Side-chain changes in a minibinder against a putative bacterial transcriptional regulator

Target, a putative transcriptional regulator from bacteria: MTGDPSAPDPSSTGPAGTGTASALDALRIDAGSDRPPFEQVRIGVIDLIESGELLTGERLPTVRALASRLGVAANTVARSYRELEAAGVIETRGRQGSFIRAGRHDALDAGFAAATAYVETARELGLDDSVIVEMLNRVLGRT

Starting minibinder, 77 residues: SAEFRRFERRNARVYPEMLGKLEDMLDASKDPERRALLIRLIPQLGELFKAIYDAMKARDERRQALDAKFGRRDRAQ

The starting binder met the target with two helices. The first lay against target Met135, Arg138 and Val139, while the second set a row of leucines along a largely hydrophobic surface around target Ala114, Tyr118 and Leu125. All structures and binding effects described here were computed, not measured. Each variant was compared with the baseline, the best design up to that point, and mutated residues always belong to the binder.

1. A55I/R72A changed Ala55 in the second helix and Arg72 in the tail, neither of which touched the target consistently. Predicted binding improved, and the variant became the baseline. Ile55 rested against target Ala107 and Leu108, while Ala72 made no lasting contact. Added hydrophobic packing was the likely reason, although the mutations were not tested separately.

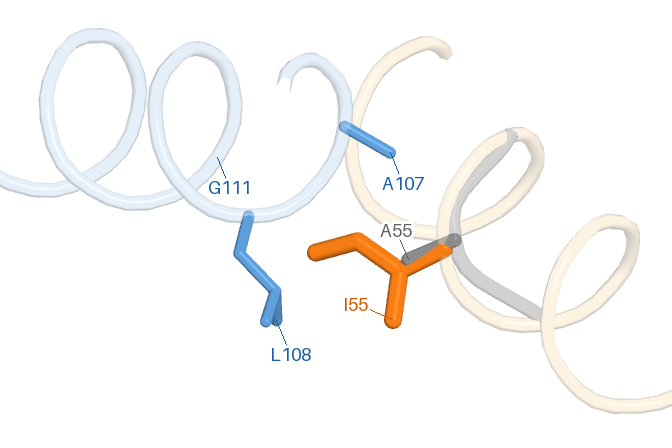
A55I near target Ala107 and Leu108, with the old binder overlaid on the new pose, the old side chain gray, the new one orange and target residues blue. Here and below, any dashes link polar atoms that lie close in one sampled model; only those that persist from model to model count as bonds in the text.

2. E17Q/L38V/R63D/L66A altered two salt-bridging residues, Glu17 (to target Arg138) and Arg63 (to target Glu50), along with Leu38 and Leu66, which touched target Leu125 and Ile46 respectively. The result was predicted to be a far poorer binder and was dropped. It could not be placed reliably on the target, but lost charge pairs and shorter hydrophobic side chains were plausible causes.

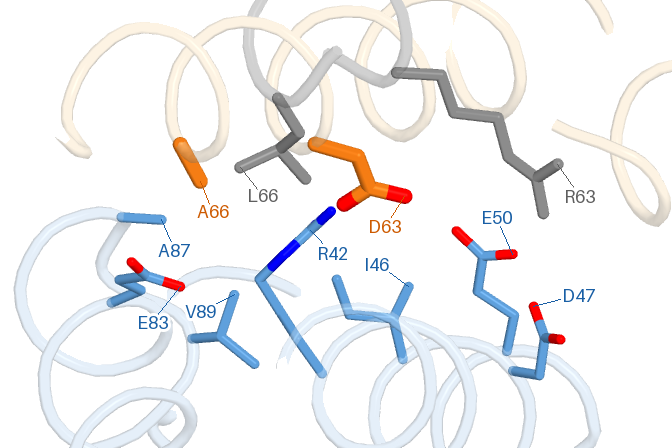
L66A and R63D near target Ile46, Asp47 and Glu50.

3. R34V/L37T/I52T/D74V replaced Arg34, which hydrogen-bonded to the backbone of target Leu125, and Leu37, which lay against target Glu124 and Leu125. Ile52 had touched target Leu136, and Asp74 had paired with target Arg42. The set amounted to a large downgrade in modelled binding and was discarded. No dependable pose emerged, though the smaller, β-branched residues may have weakened both packing and the helix.

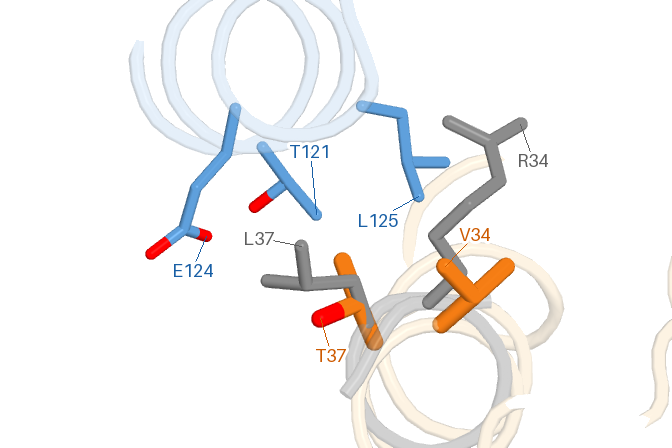
L37T and R34V beside target Thr121, Glu124 and Leu125.

4. L37K/L41F changed Leu37 together with Leu41, which sat among target Tyr118, Thr121, Ala122 and Leu125. When the pair was introduced, predicted binding declined sharply, so the baseline stood. The binding geometry was uncertain. Phenylalanine may have been too bulky, or lysine a poor cover for target Leu125.

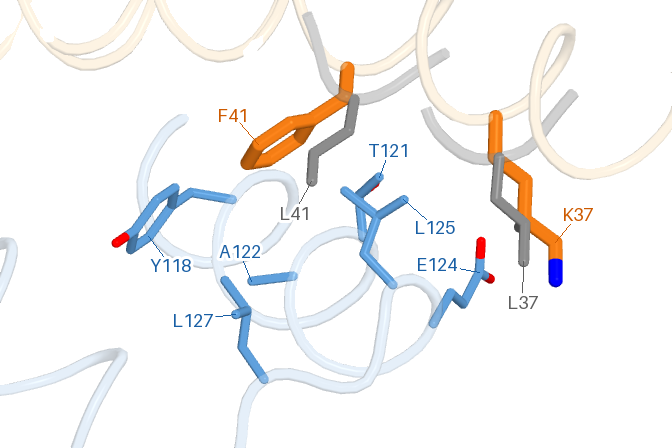
L41F and L37K with target Tyr118, Thr121, Ala122 and Leu125.

5. M18E replaced a first-helix methionine that touched target Met135. Computed binding improved, and the mutation was carried forward. Glu18 kept that contact and joined binder Glu17 in forming a salt bridge to target Arg138. Glutamate probably suited the spot because its methylene groups could pack while its carboxylate reached the positive charge.

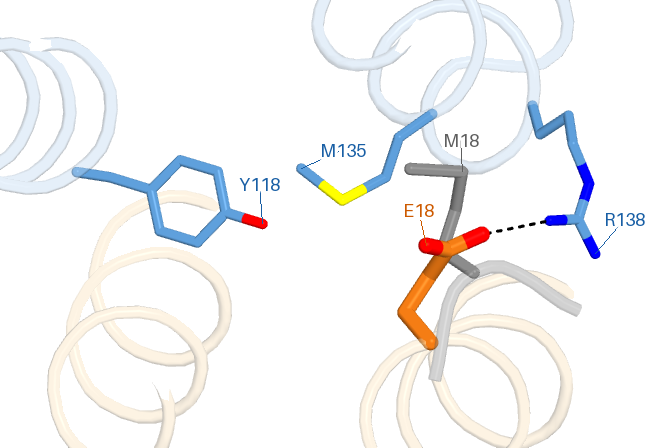
M18E with target Tyr118, Met135 and Arg138.

6. Q44N/K69H changed Gln44, which touched target Ala117 and Tyr118 and hydrogen-bonded to target Thr121, and Lys69, which touched target Ala87. The variant was predicted to be a poorer binder and was set aside. Both new residues kept the same partners, and Asn44 even hydrogen-bonded to the backbone of target Ala117, so local contacts did not explain the loss. Binder Arg73 now lay near target Arg42, a possible source of repulsion.

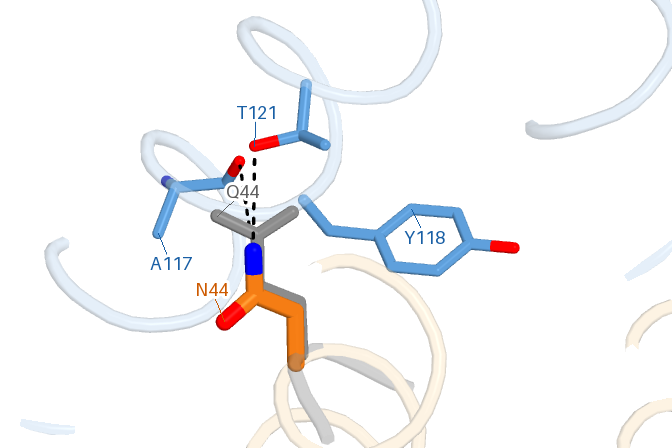
Q44N with target Ala117, Tyr118 and Thr121.

7. D24A/R40K/R62I/D74P replaced Asp24, which had no regular partner, Arg40, paired with target Glu124, and Arg62, close to the like-charged target Arg104. Asp74 had bridged target Arg35 and Arg42. The set was neutral for predicted binding and was not kept. Lys40 lost the salt bridge, Ile62 met target Arg104, and Pro74 leaned on target Arg35. New packing may have offset the lost charge pairs.

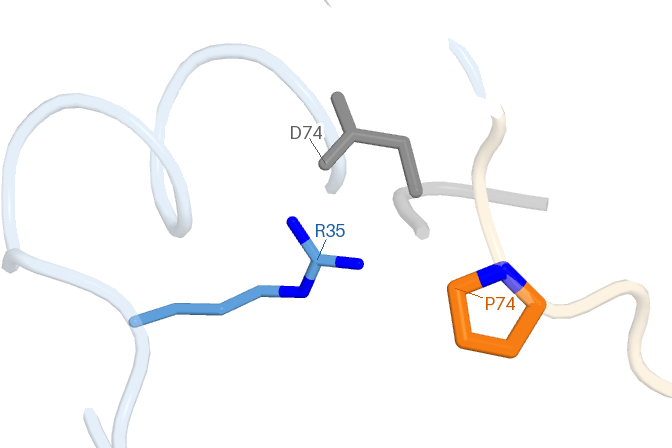
D74P near target Arg35, with the old binder overlaid on the new pose.

8. R62V/D74P again removed the arginine near target Arg104 and the salt-bridging aspartate in the tail. With these mutations, modelled binding held steady, and the baseline stayed. Val62 only grazed target Val89, as Pro74 did target Arg35, suggesting that the original charges gave little net benefit.

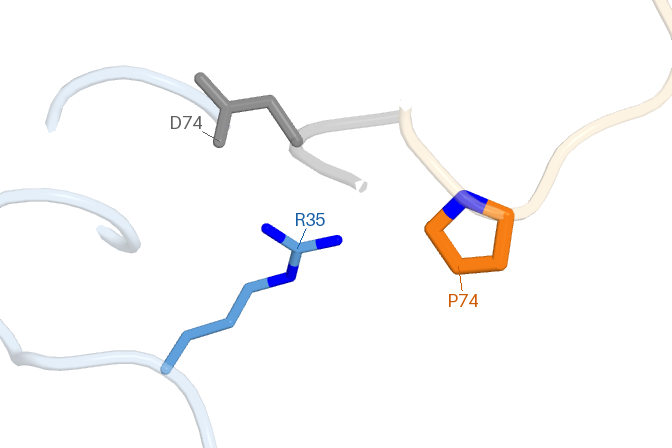
D74P and target Arg35, with the old binder superimposed on the new pose.

9. D54M/I55L changed Asp54, in marginal contact with target Ala107, and Ile55, which covered target Ala107 and Leu108. Predicted binding remained comparable, and neither mutation was adopted. Met54 found no stable partner, while Leu55 covered the same patch, which apparently accepted either aliphatic shape.

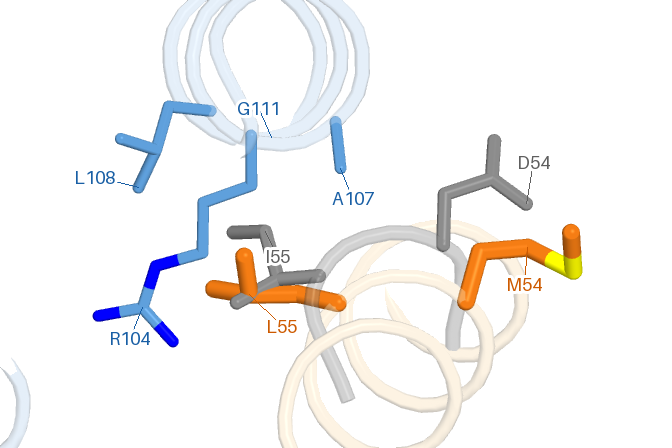
I55L and D54M near target Arg104, Ala107 and Leu108.

10. R10V/L37D/F49L/M56A replaced Arg10, which hydrogen-bonded to the backbone of target Val139 and Leu140, and Leu37, next to target Glu124. Phe49 had lain against target Met135 and Val139, and Met56 had brushed target Leu140. The variant was predicted to be a much poorer binder and was rejected. Without a trustworthy pose, the causes could only be guessed: Asp37 may have repelled target Glu124, and Leu49 may have filled less space than the ring.

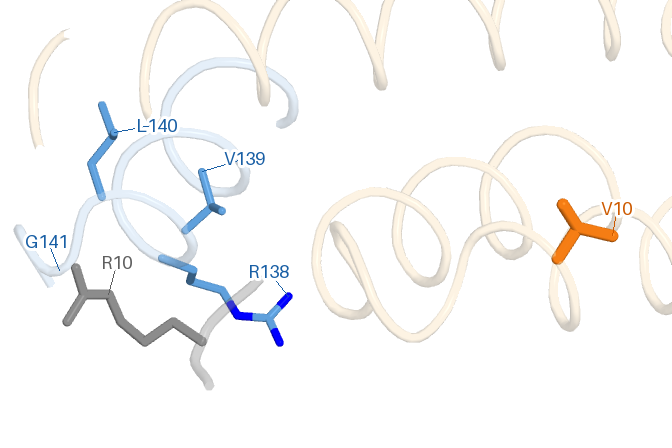
R10V near target Val139, Leu140 and Gly141, with the variant overlaid on the earlier design's pose.

11. R10M/M25I/L38A/A58E changed Arg10 again, along with Met25, at the fringe of target Leu125 and Leu127. Leu38 had touched target Leu125, and Ala58 target Arg104. This was a large downgrade in computed binding, and the baseline was retained. The complex could not be modelled with confidence. Lost packing around target Leu125 was one possible cause, as in variant 2.

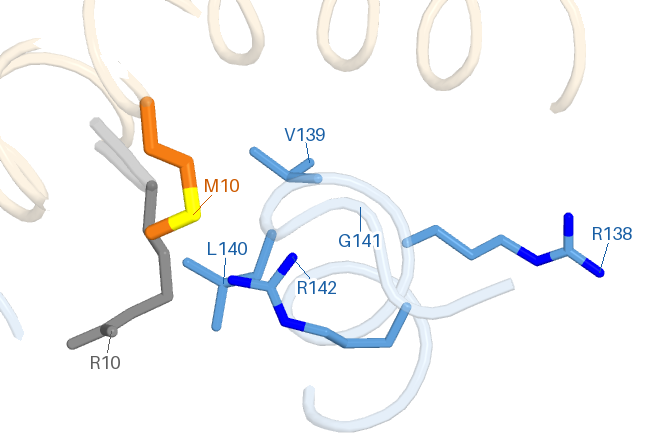
R10M beside the target stretch from Arg138 to Arg142.

12. N11L/D74P replaced Asn11, which touched target Val139, and Asp74, the partner of target Arg35 and Arg42. When both were introduced, predicted binding held steady, and the baseline was unchanged. Neither new residue made a persistent contact, but binder Phe7 settled against target Val139 and may have compensated.

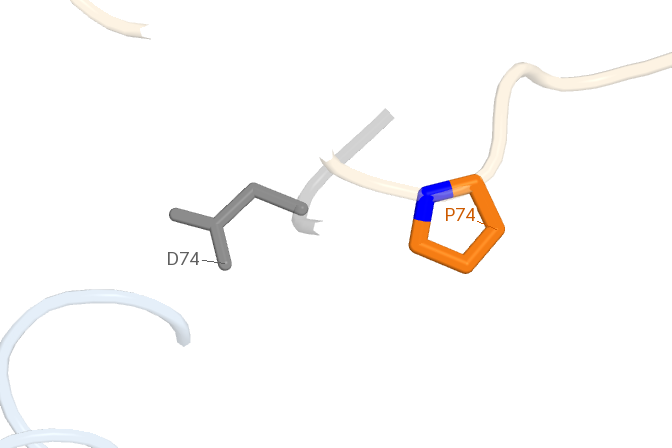
D74P with the old binder overlaid on the new pose and no target residue near enough to draw.

13. L41Y/R62A/R63A/R75E changed Leu41, nestled against target Tyr118, Thr121 and Ala122. Arg62 had been near target Arg104, Arg63 had paired with target Glu50, and Arg75 had skimmed target Arg35. Modelled binding deteriorated greatly, and the variant was dropped. No reliable pose was found. As in variant 4, an aromatic ring at position 41 may have crowded the interface, though neither variant isolated it.

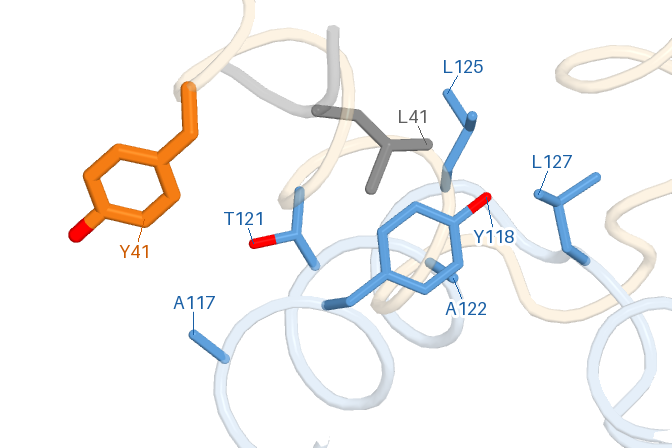
L41Y among target Tyr118, Thr121 and Ala122, with the variant overlaid on the earlier design's pose.

14. R10A/R63W replaced the arginines that bonded to the target backbone at Val139 and Leu140 and paired with target Glu50, respectively. The binder was predicted to be essentially unchanged, so the baseline stood. Ala10 still touched target Val139, Trp63 met target Ile46, and binder Arg73 paired with target Glu83. Arg10 thus seemed replaceable, and the loss of its hydrogen bonds was unlikely to explain variants 10 and 11 alone.

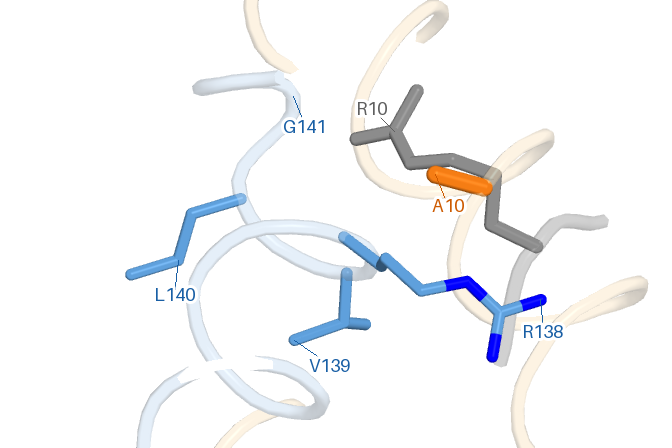
R10A with target Arg138, Val139, Leu140 and Gly141.

15. N11F/M56Q/R59L/A72R changed Asn11 on target Val139, Met56 at the edge of target Leu140, and Arg59, paired with target Glu50. It also returned the unengaged Ala72 to arginine. The set was an upgrade in predicted binding and became the baseline. Phe11, Gln56 and Leu59 lay against target Val139, Leu140 and Arg104 respectively, binder Ile52 reached target Val139, and Arg72 stayed free. Broader packing probably helped, but no single mutation could be credited.

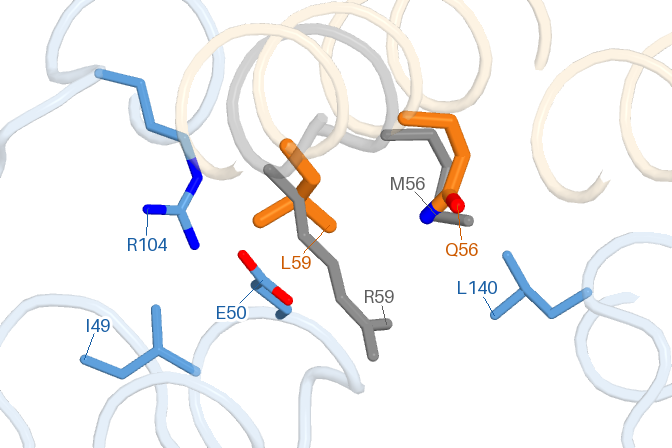
R59L and M56Q with target Glu50, Arg104 and Leu140.

16. L59Y replaced the leucine resting on target Arg104. With tyrosine in place, computed binding held steady, and Leu59 was kept. Tyr59 preserved the contact and added a hydrogen bond to the same arginine, which may have done little more than replace a bond to water.

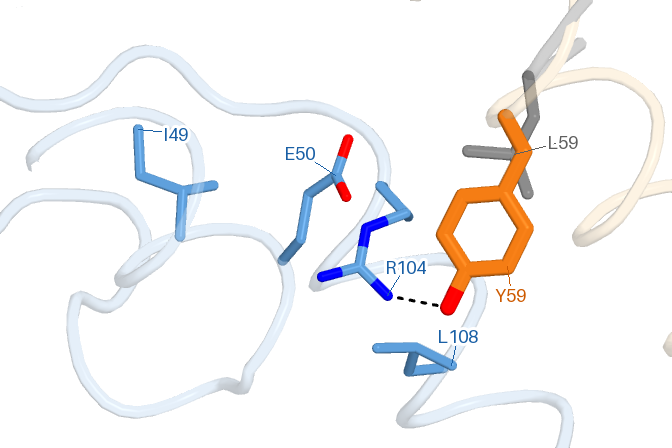
L59Y with target Ile49, Glu50, Arg104 and Leu108.

The best design overall was variant 15, which carried N11F/M18E/A55I/M56Q/R59L relative to the start. It was predicted to bind far better than the starting design, with a confidently modelled interface.

Final sequence: SAEFRRFERRFARVYPEELGKLEDMLDASKDPERRALLIRLIPQLGELFKAIYDIQKALDERRQALDAKFGRRDRAQ

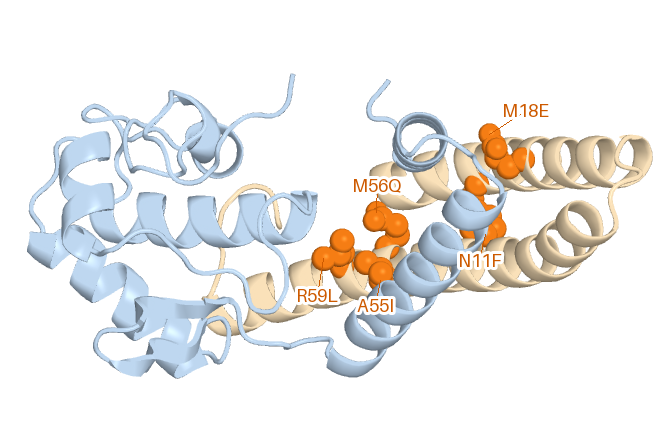
The whole final complex, with the target pale blue, the binder pale orange and side chains that differ from the start as orange spheres.

Against this target, the predictions favor an aliphatic core, with binder Leu37, Leu38, Leu41, Leu45 and Leu48 along the target helix from Ala114 to Leu125. Binder Arg34 and Gln44 supply hydrogen bonds beside it, and Phe49 covers target Met135 and Val139. Around that core, they favor glutamate at binder position 18 to meet target Arg138, the only gain traced to one mutation, and isoleucine or leucine at 55 to cover target Ala107 and Leu108. Binder Phe11, Gln56 and Leu59 are favored as a group, with tyrosine equally acceptable at 59.

Binder positions 10, 62, 63 and 74 tolerated some substitutions without predicted gain. The changes to avoid appear to be polar or charged residues at 37, smaller ones at 38 and aromatic ones at 41. Every variant that altered one of these leucines was predicted to bind far worse, although each carried other mutations too.